The target is a bacterial transcriptional regulator of the MarR family. Its sequence is: MARTIDEQIRRLEELGPILIRGFQLIGSSTPFGSELSFSQYMILQTLLLKEAMRMNELASTLGVSKANVTGLADRMIRSRLLERLRSDEDRRVVFVRLSPKGQRIAQRLLNAQRKDWKRIMEKLPPRNLEIFMNSLDQLAHALAERTREAPLPDEKD

The site spans several helices and neighbouring loops, mixing hydrophobic side chains with polar and charged ones. The starting design is a helical minibinder of 67 residues: SYYKKFMRFVSAYLLELKKIPDPEEAKEFLEVNIQVLNILKEEAEDPEMRKQIQDLIDFAEELIEQL

Here is the predicted structure of the unmutated complex.
């Protein structure tokens, strides 16, 4: 049975972070970095799915330096999009999560993105949509293989 | 600055598709990605964005010619 457009949107949402992480690790230019709206979007969507993360884990998931993500997260905390949490088990361990405001914004952005992709995917013949998604699958796999031993960008100094 | 980083990202993505060993498969992937770029171009309201998307389409067509 052919995949529905909703199923293809879910495939794209799963592949996106893998692709972004892979391109960041091989040193290719990506939208992540000093572009606050895209970088904020990626952090919001990551935390919407994973609820709470240590700063190291967030940096690793996004394929960016810890210093980069820490600075951006601090700005987002000042804007009341994120909250810091301390572990009950080890009070030196700090997590970040979405605030209630951050959750509402992240959900609205996710819903808007799904509508945009649905509109685009509906304009493609189903065969061509499958070929497009297969090209993303192949690339995500290839990038993951090439970057599995690569160090993070700010691993040194 | 955002547009430039996004265009560089899409350019890197298109270059990786060209590296697929089977040139007919690489061509097929590049052609479908051009279809997606054309849809994005037609929906873009910002003339600078439309021009930059057209530049990416031209780049992808150049990559196909190199196969």
């Amino acid at each position: 049975m052919a995949r529905t457009i909703d199923e293809q949107i879910r495939r794209l949402e799963e592949l996106g972070p893998i692709l972004i992480r892979g391109f960041q690790l091989i040193g290719s230019s990506t939208p992540f970095g000093s572009e606050l709206s895209f970088s904020q979007y990626m952090i919001l969507q990551t935390l919407l799915l994973k609820e709470a993360m240590r700063m190291n884990e967030l940096a690793s998931t996004l394929g960016v330096s810890k210093a980069n993500v820490t600075g951006l997260a601090d700005r987002m905390i000042r804007s009341r999009l994120l909250e810091r949490l301390r572990s009950d088990e080890d009070r030196r361990v700090v997590f970040v999560r979405l605030s209630p405001k951050g959750q509402r914004i992240a959900q609205r952005l996710l819903n808007a993105q799904r509508k945009d992709w649905k509109r685009i995917m509906e304009k493609l013949p189903p065969r061509n949509l499958e070929i497009f998604m297969n090209s993303l699958d192949q690339l995500a796999h290839a990038l993951a293989e090439r970057t599995r031993e690569a160090p993070l960008p700010d691993e040194k100094d | 600055s955002y547009y430039k980083k996004f265009m560089r990202f899409v350019s890197a993505y298109l270059l990786e598709l060209k590296k697929i060993p089977d040139p007919e498969e690489a061509k097929e992937f590049l052609e479908v990605n051009i279809q997606v770029l054309n849809i994005l171009k037609e929906e873009a309201e910002d003339p600078e964005m439309r021009k930059q998307i057209q530049d990416l389409i031209d780049f992808a067509e150049e990559l196909i010619e190199q196969l």

Each step mutates the current lead, meaning the best binder so far. All structures and outcomes come from computational prediction, not measurement.

## Step 1: Positions 6, 13 and 29

Problem: Binder Tyr13 touches target Phe23, Leu136 and Leu139 and hydrogen-bonds to Ser135. Binder Phe29 lies along target Ile131, Asn134, Ser135 and Gln138, while Phe6 has no consistent partner. What follows from mutating phenylalanine 6 to isoleucine, tyrosine 13 to aspartate and phenylalanine 29 to glutamine?

Solution: Predicted affinity decreases sharply, leaving no reliable pose. Burying aspartate's charge among hydrophobic residues is a plausible cause.

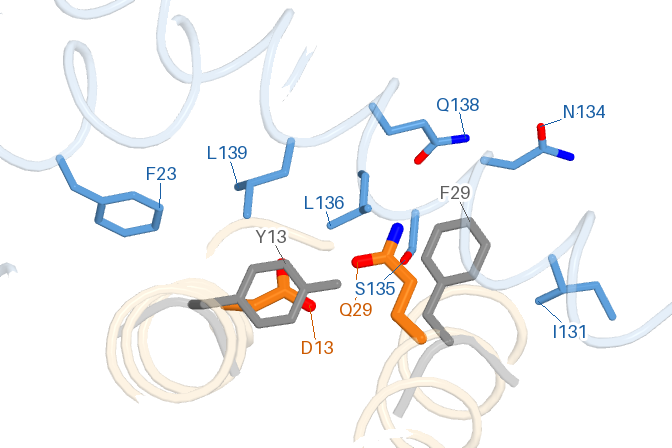
Phenylalanine 29 to glutamine and tyrosine 13 to aspartate, overlaid on the earlier pose, with old side chains gray, new ones orange and target residues, including Phe23 and Ile131, blue. Only one of the repeated predictions is pictured each time, with dashes for its possible hydrogen bonds; the discussion ignores those that don't recur across predictions.

## Step 2: Positions 13, 16 and 29

Problem: Binder Glu16 touches target Phe23 and Leu139 and forms a salt bridge with Arg146. What about tyrosine 13 to valine, glutamate 16 to leucine and phenylalanine 29 to serine?

Solution: The variant badly underperforms in silico. Its placement is uncertain, but leucine cannot keep the salt bridge, and valine may leave a gap.

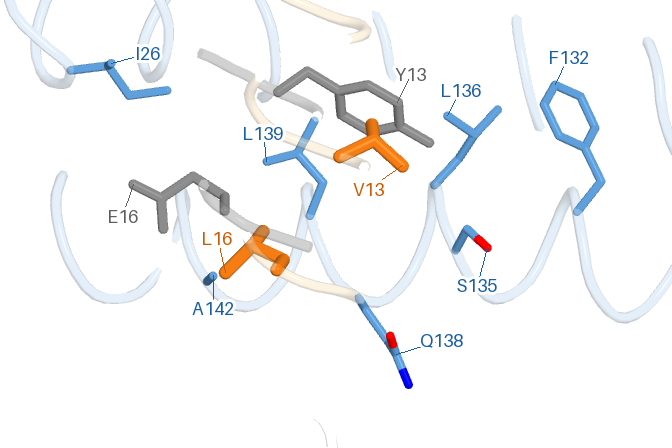
Tyrosine 13 to valine and glutamate 16 to leucine, near target Leu136, Leu139 and Ala142.

## Step 3: Positions 13 and 35

Problem: Binder Gln35 rests on target Leu124 and hydrogen-bonds to Asn128. How do tyrosine 13 to tryptophan and glutamine 35 to valine fare?

Solution: The modelled interaction gets much weaker. Tryptophan may be too bulky, and valine's side chain cannot hydrogen-bond.

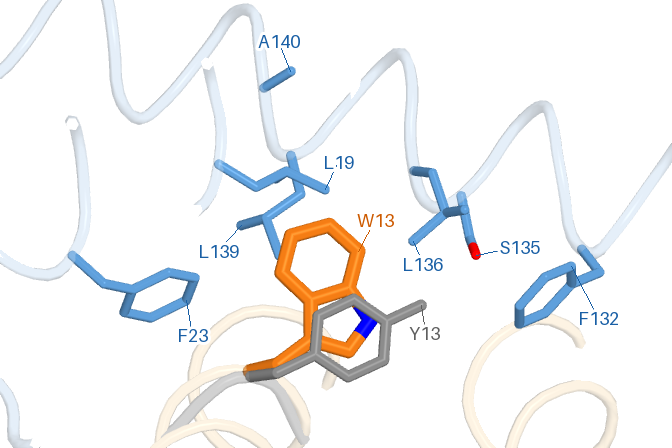
Tyrosine 13 to tryptophan, overlaid near target Phe23, Leu136 and Leu139.

## Step 4: Positions 2 and 16

Problem: Binder Tyr2 grazes target Glu35, and binder Glu16 pairs with target Arg146. What do tyrosine 2 to phenylalanine and glutamate 16 to aspartate do?

Solution: They are expected to reduce affinity greatly. Aspartate keeps the charge but may be too short to reach its partner.

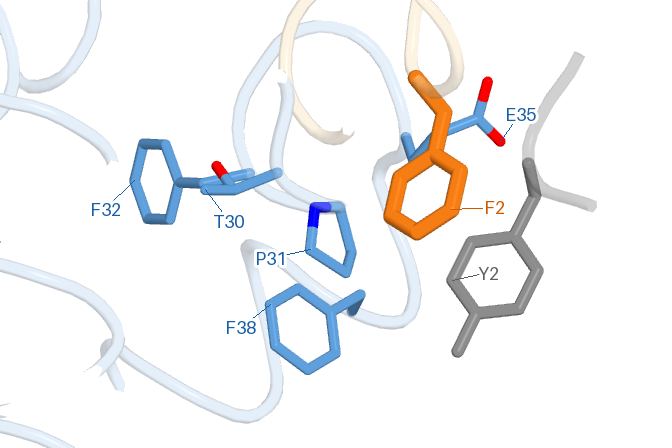
Tyrosine 2 to phenylalanine, overlaid near target Pro31 and Glu35.

## Step 5: Positions 1 and 35

Problem: Binder Ser1 brushes target Glu35, and binder Gln35 bonds to target Asn128. What about serine 1 to aspartate with glutamine 35 to leucine?

Solution: The pair comes out far behind in the prediction. Repulsion between acids or the missing hydrogen bond could be responsible.

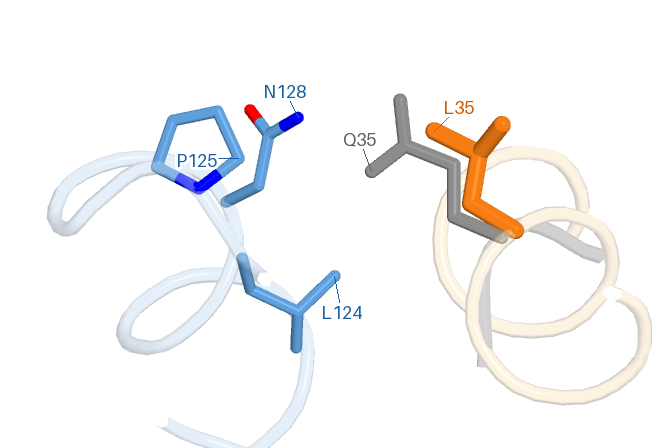
Glutamine 35 to leucine, overlaid near target Leu124 and Asn128.

## Step 6: Positions 9, 17 and 32

Problem: Binder Phe9 sits against target Ile20, Phe23 and Pro31; Leu17 skims target Ser135; Val32 meets target Asn128, Ile131 and Phe132. How do phenylalanine 9 to asparagine, leucine 17 to serine and valine 32 to phenylalanine fare?

Solution: Predicted affinity falls steeply. Asparagine probably sacrifices hydrophobic packing, while a ring at 32 may crowd the target.

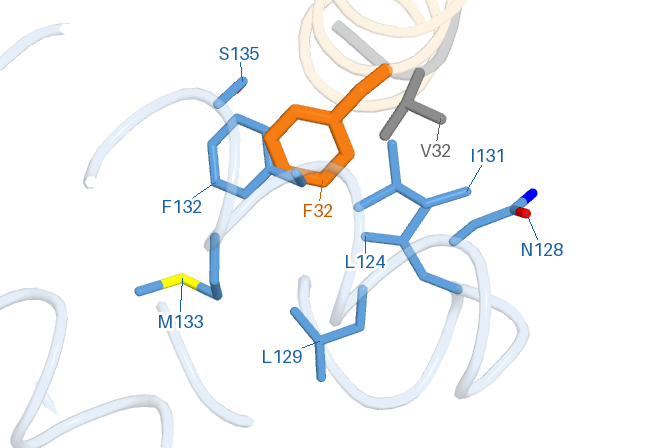
Valine 32 to phenylalanine, overlaid near target Asn128, Ile131 and Phe132.

## Step 7: Positions 3, 36 and 40

Problem: On the binder's second helix, Val36 touches target Phe132 and Leu40 touches target Ile120. Tyr3, in a binder loop, makes no lasting contact. What follows from tyrosine 3 to proline, valine 36 to isoleucine and leucine 40 to isoleucine?

Solution: Predicted affinity increases, and this becomes the current lead. Binder Ile36 reaches target Ile120 and Leu124 as well as Phe132, Ile40 keeps its partner, and Pro3 meets target Glu35. Binder Tyr13 and Asn33 lose their hydrogen bonds to target Ser135. The extra carbon at 36 may fill the hydrophobic patch better, though no mutation was tested alone.

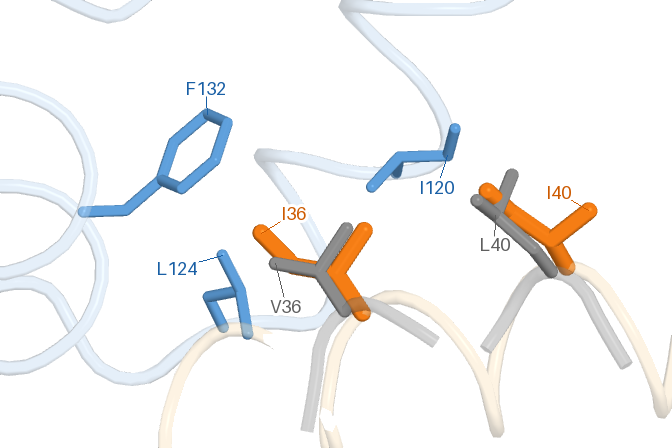
Valine 36 and leucine 40 to isoleucine, with target Ile120, Leu124 and Phe132.

## Step 8: Positions 35 and 43

Problem: Binder Glu43 forms salt bridges with target Arg119 and Lys123, and Gln35 still bonds to target Asn128. What about glutamine 35 to methionine and glutamate 43 to lysine?

Solution: The modelled interaction weakens drastically. Lysine likely turns attraction into repulsion, and methionine gives up the bonding amide.

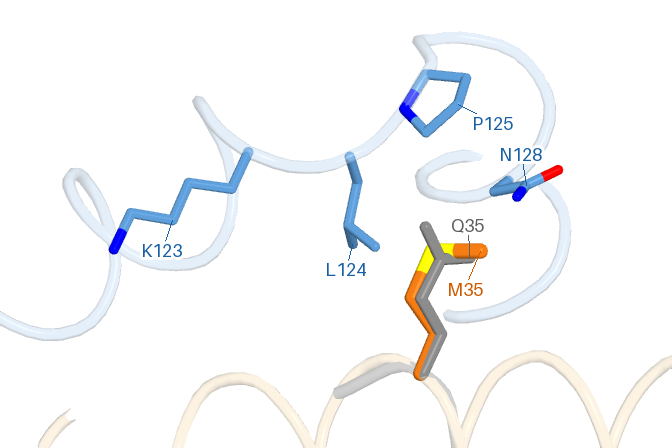
Glutamine 35 to methionine, overlaid near target Leu124 and Asn128.

## Step 9: Positions 8, 13 and 29

Problem: Binder Arg8 grazes target Ser29, while Tyr13 and Phe29 retain their original packing. How do arginine 8 to lysine, tyrosine 13 to leucine and phenylalanine 29 to tyrosine fare?

Solution: This variant underperforms in silico. Binder Lys8 brushes target Phe23, which Leu13 fails to reach, and Tyr29 loses target Gln138. Binder Phe9 also changes partners, suggesting a less favorable seating of the first helix.

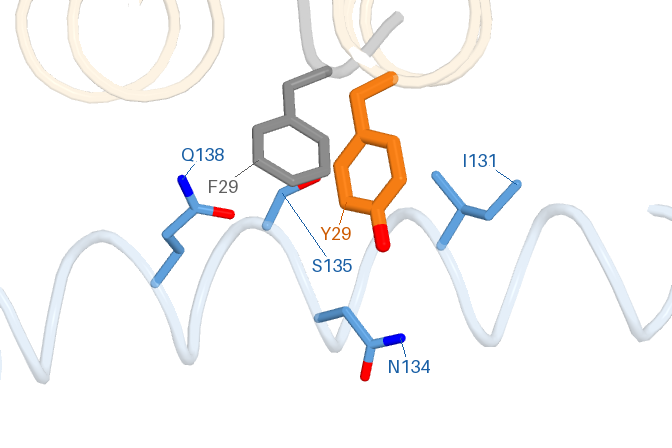
Phenylalanine 29 to tyrosine, with target Ile131, Asn134, Ser135 and Gln138.

## Step 10: Positions 6 and 22

Problem: Binder Phe6 now rests on target Pro31, while Asp22, in a binder loop, has no regular target contact. What do phenylalanine 6 to tyrosine and aspartate 22 to proline do?

Solution: They come out ahead in the prediction and join the current lead. Neither gains a partner, but binder Ile20 now meets target Leu139 and Ala142, as Glu16 leaves target Leu139. Proline may stiffen the loop; the contacts alone do not explain the gain.

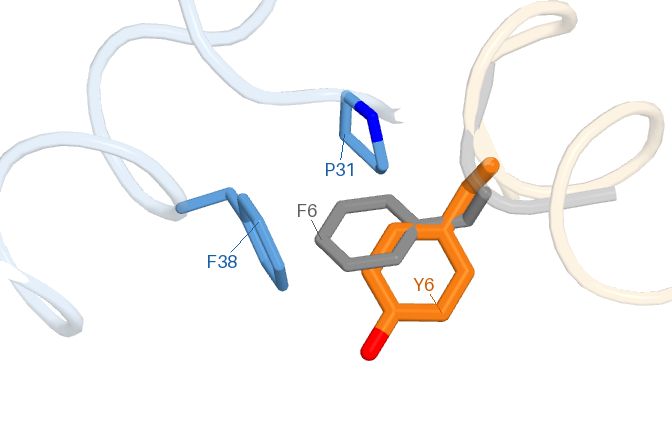
Phenylalanine 6 to tyrosine, with target Pro31 and Phe38.

## Step 11: Positions 17 and 29

Problem: Binder Leu17 now contacts target Ser135 and Leu139, and Phe29 covers target Ile131, Ser135 and Gln138. What about leucine 17 to asparagine and phenylalanine 29 to tryptophan?

Solution: Predicted affinity drops heavily. Asparagine may be too polar for its surroundings, or tryptophan too large.

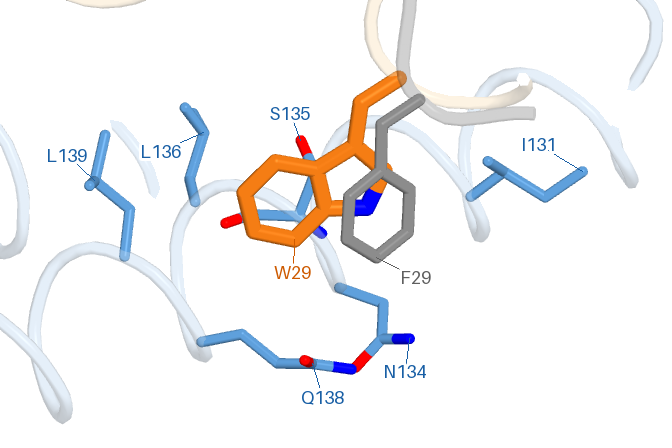
Phenylalanine 29 to tryptophan, overlaid near target Ile131, Ser135 and Gln138.

## Step 12: Positions 28 and 29

Problem: Binder Glu28 only skims target Ile131, which Phe29 presses against. What follows from glutamate 28 to methionine and phenylalanine 29 to alanine?

Solution: Predicted affinity is about the same, so the current lead stays. Both new residues graze target Ile131, and the alanine also brushes target Ser135. The ring appears dispensable here.

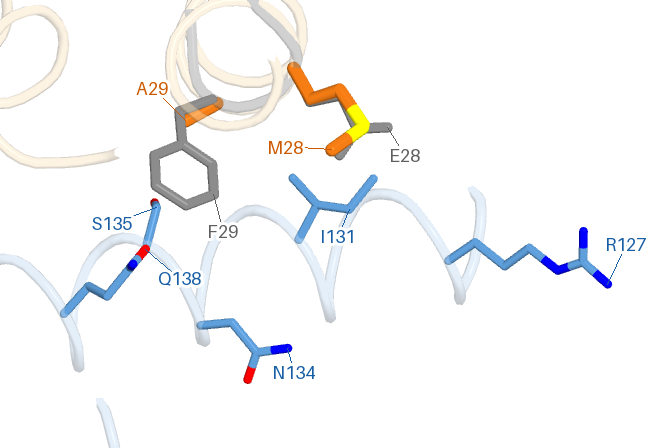
Phenylalanine 29 to alanine and glutamate 28 to methionine, near target Ile131 and Ser135.

## Step 13: Positions 5, 29 and 65

Problem: Binder Lys5 touches target Ser34, Phe29 reaches target Gln138, and Glu65 has no stable target contact. How do lysine 5 to glutamate, phenylalanine 29 to tyrosine and glutamate 65 to alanine fare?

Solution: The modelled interaction gets weaker. Binder Glu5 merely brushes target Pro31. Binder Tyr29 gains a hydrogen bond to target Gln138 as binder Glu25 loses its own, and Leu17 leaves target Leu139. The new bond apparently cannot offset the losses.

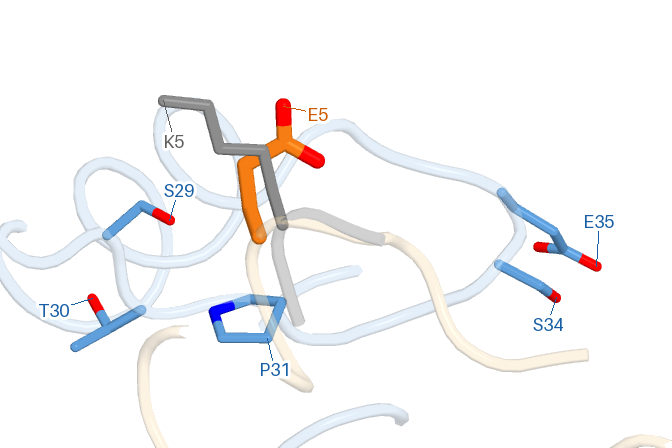
Lysine 5 to glutamate, near target Pro31, Ser34 and Glu35.

## Step 14: Positions 9, 13 and 43

Problem: Binder Phe9 nestles against target Ile20, Phe23, Thr30 and Pro31; Tyr13 touches target Leu136 and Leu139; Glu43 holds its salt bridges. What about phenylalanine 9 to tyrosine, tyrosine 13 to phenylalanine and glutamate 43 to lysine?

Solution: The variant lands far behind in the prediction. Charge reversal is again a suspect, though either hydroxyl change could contribute.

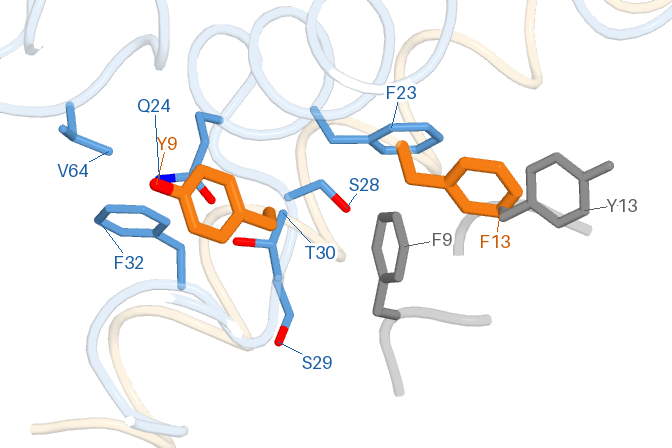
Phenylalanine 9 to tyrosine and tyrosine 13 to phenylalanine, overlaid near target Phe23 and Thr30.

## Step 15: Positions 25, 28 and 32

Problem: Binder Glu25 hydrogen-bonds to target Gln138, Glu28 skims target Ile131, and Val32 meets target Asn128, Ile131 and Phe132. What do glutamate 25 to glutamine, glutamate 28 to tryptophan and valine 32 to threonine do?

Solution: A large loss of affinity is expected. Threonine resembles valine in shape, but its hydroxyl may be costly to bury.

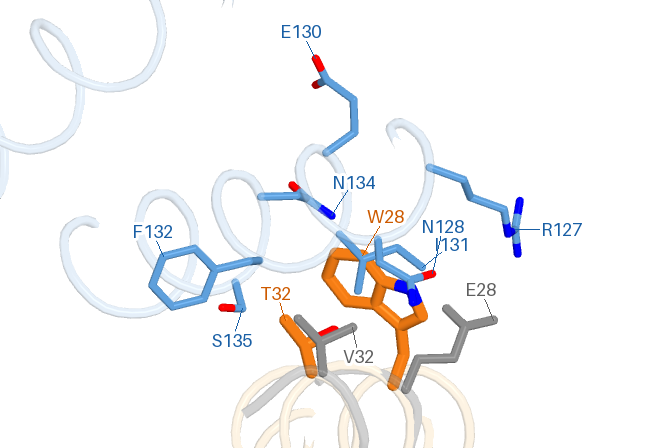
Valine 32 to threonine and glutamate 28 to tryptophan, overlaid near target Ile131 and Phe132.

## Step 16: Positions 16 and 40

Problem: Binder Glu16 engages target Phe23 and Arg146, and Ile40 leans on target Ile120. How do glutamate 16 to histidine and isoleucine 40 to glutamine fare?

Solution: They underperform severely in silico, plausibly by giving up both a salt bridge and a hydrophobic contact.

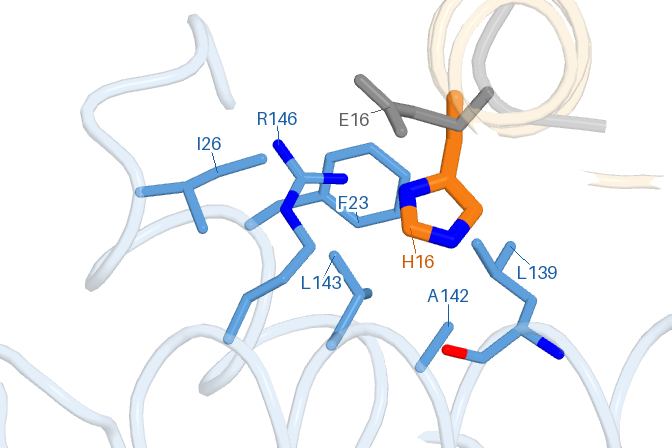
Glutamate 16 to histidine, overlaid near target Phe23 and Arg146.

## Step 17: Positions 17, 20 and 29

Problem: Binder Leu17, Ile20 and Phe29 line the target helix carrying Ser135, Leu139 and Ala142. What about leucine 17 to methionine, isoleucine 20 to valine and phenylalanine 29 to threonine?

Solution: The modelled interaction hardly changes, and the current lead is retained. Binder Met17 and Val20 preserve the old contacts, with Val20 adding target Gln138, while Thr29 only grazes target Ile131 and Ser135. Similar hydrophobic residues seem acceptable at 17 and 20.

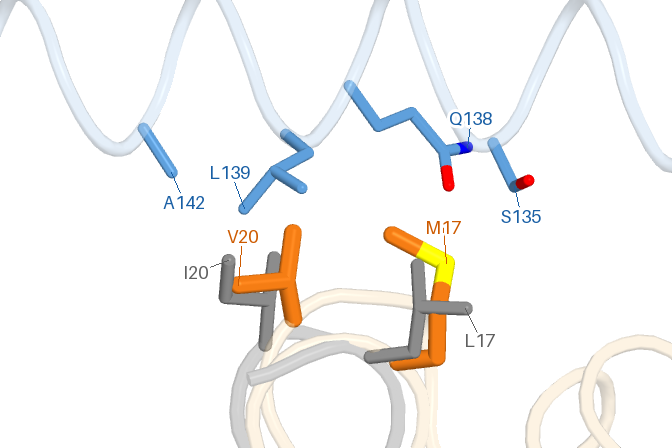
Isoleucine 20 to valine and leucine 17 to methionine, with target Ser135, Gln138, Leu139 and Ala142.

## Step 18: Positions 9, 17 and 39

Problem: Binder Ile39 contacts target Ile120, Lys123 and Leu124, while Phe9 sits by target Phe23 and Leu17 by target Leu139. What follows from phenylalanine 9 to histidine, leucine 17 to serine and isoleucine 39 to glutamine?

Solution: Predicted affinity plunges, and no dependable pose emerges. These polar replacements probably undermine packing on both binding helices.

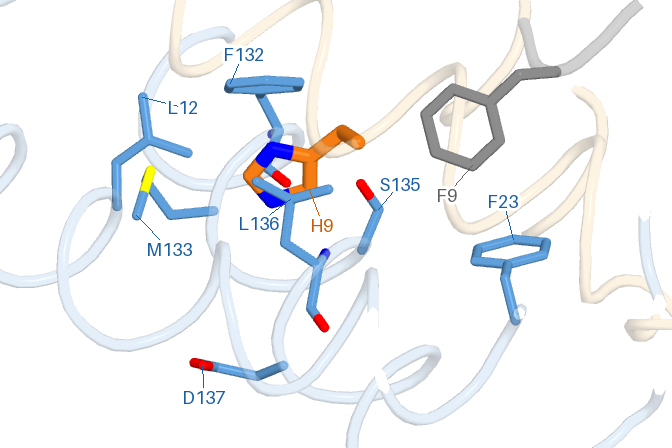
Phenylalanine 9 to histidine, overlaid near target Phe23 and Leu136.

## What this target wants

The best design comes from step 10 and far outperforms the start in silico. It carries Pro3, Tyr6, Pro22, Ile36 and Ile40: SYPKKYMRFVSAYLLELKKIPPPEEAKEFLEVNIQILNIIKEEAEDPEMRKQIQDLIDFAEELIEQL

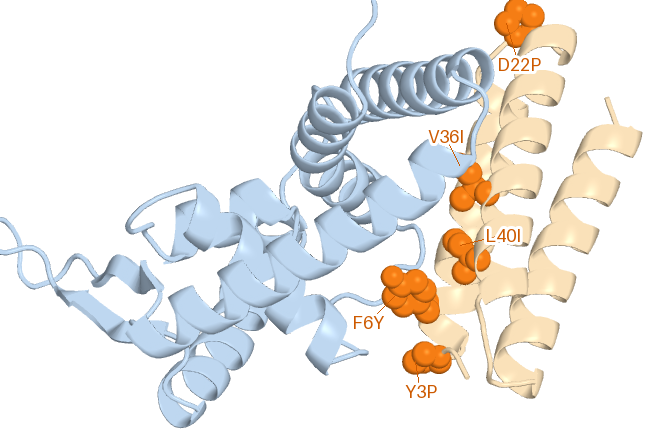
The final complex, with the target pale blue, the binder pale orange and mutated side chains as orange spheres.

The predictions favor a hydrophobic face across two binder helices. On the first, aromatic Phe9 and Tyr13 cover target Phe23 and Leu136, with medium-sized nonpolar residues at 17 and 20 against target Leu139. On the second, branched Val32, Ile36, Ile39 and Ile40 cover target Ile120, Leu124 and Phe132.

Around that face, they favor polar partners: binder Glu16 for target Arg146, binder Glu43 for target Arg119 and Lys123, and binder Gln35 for target Asn128. Binder position 29 can shrink to alanine or threonine, whereas every variant that enlarged it fell behind.

Because mutations came in groups, these preferences remain inferences. They argue against making the hydrophobic face more polar, crowding positions 13 or 32, replacing Glu16 or Gln35, and putting a positive charge at 43.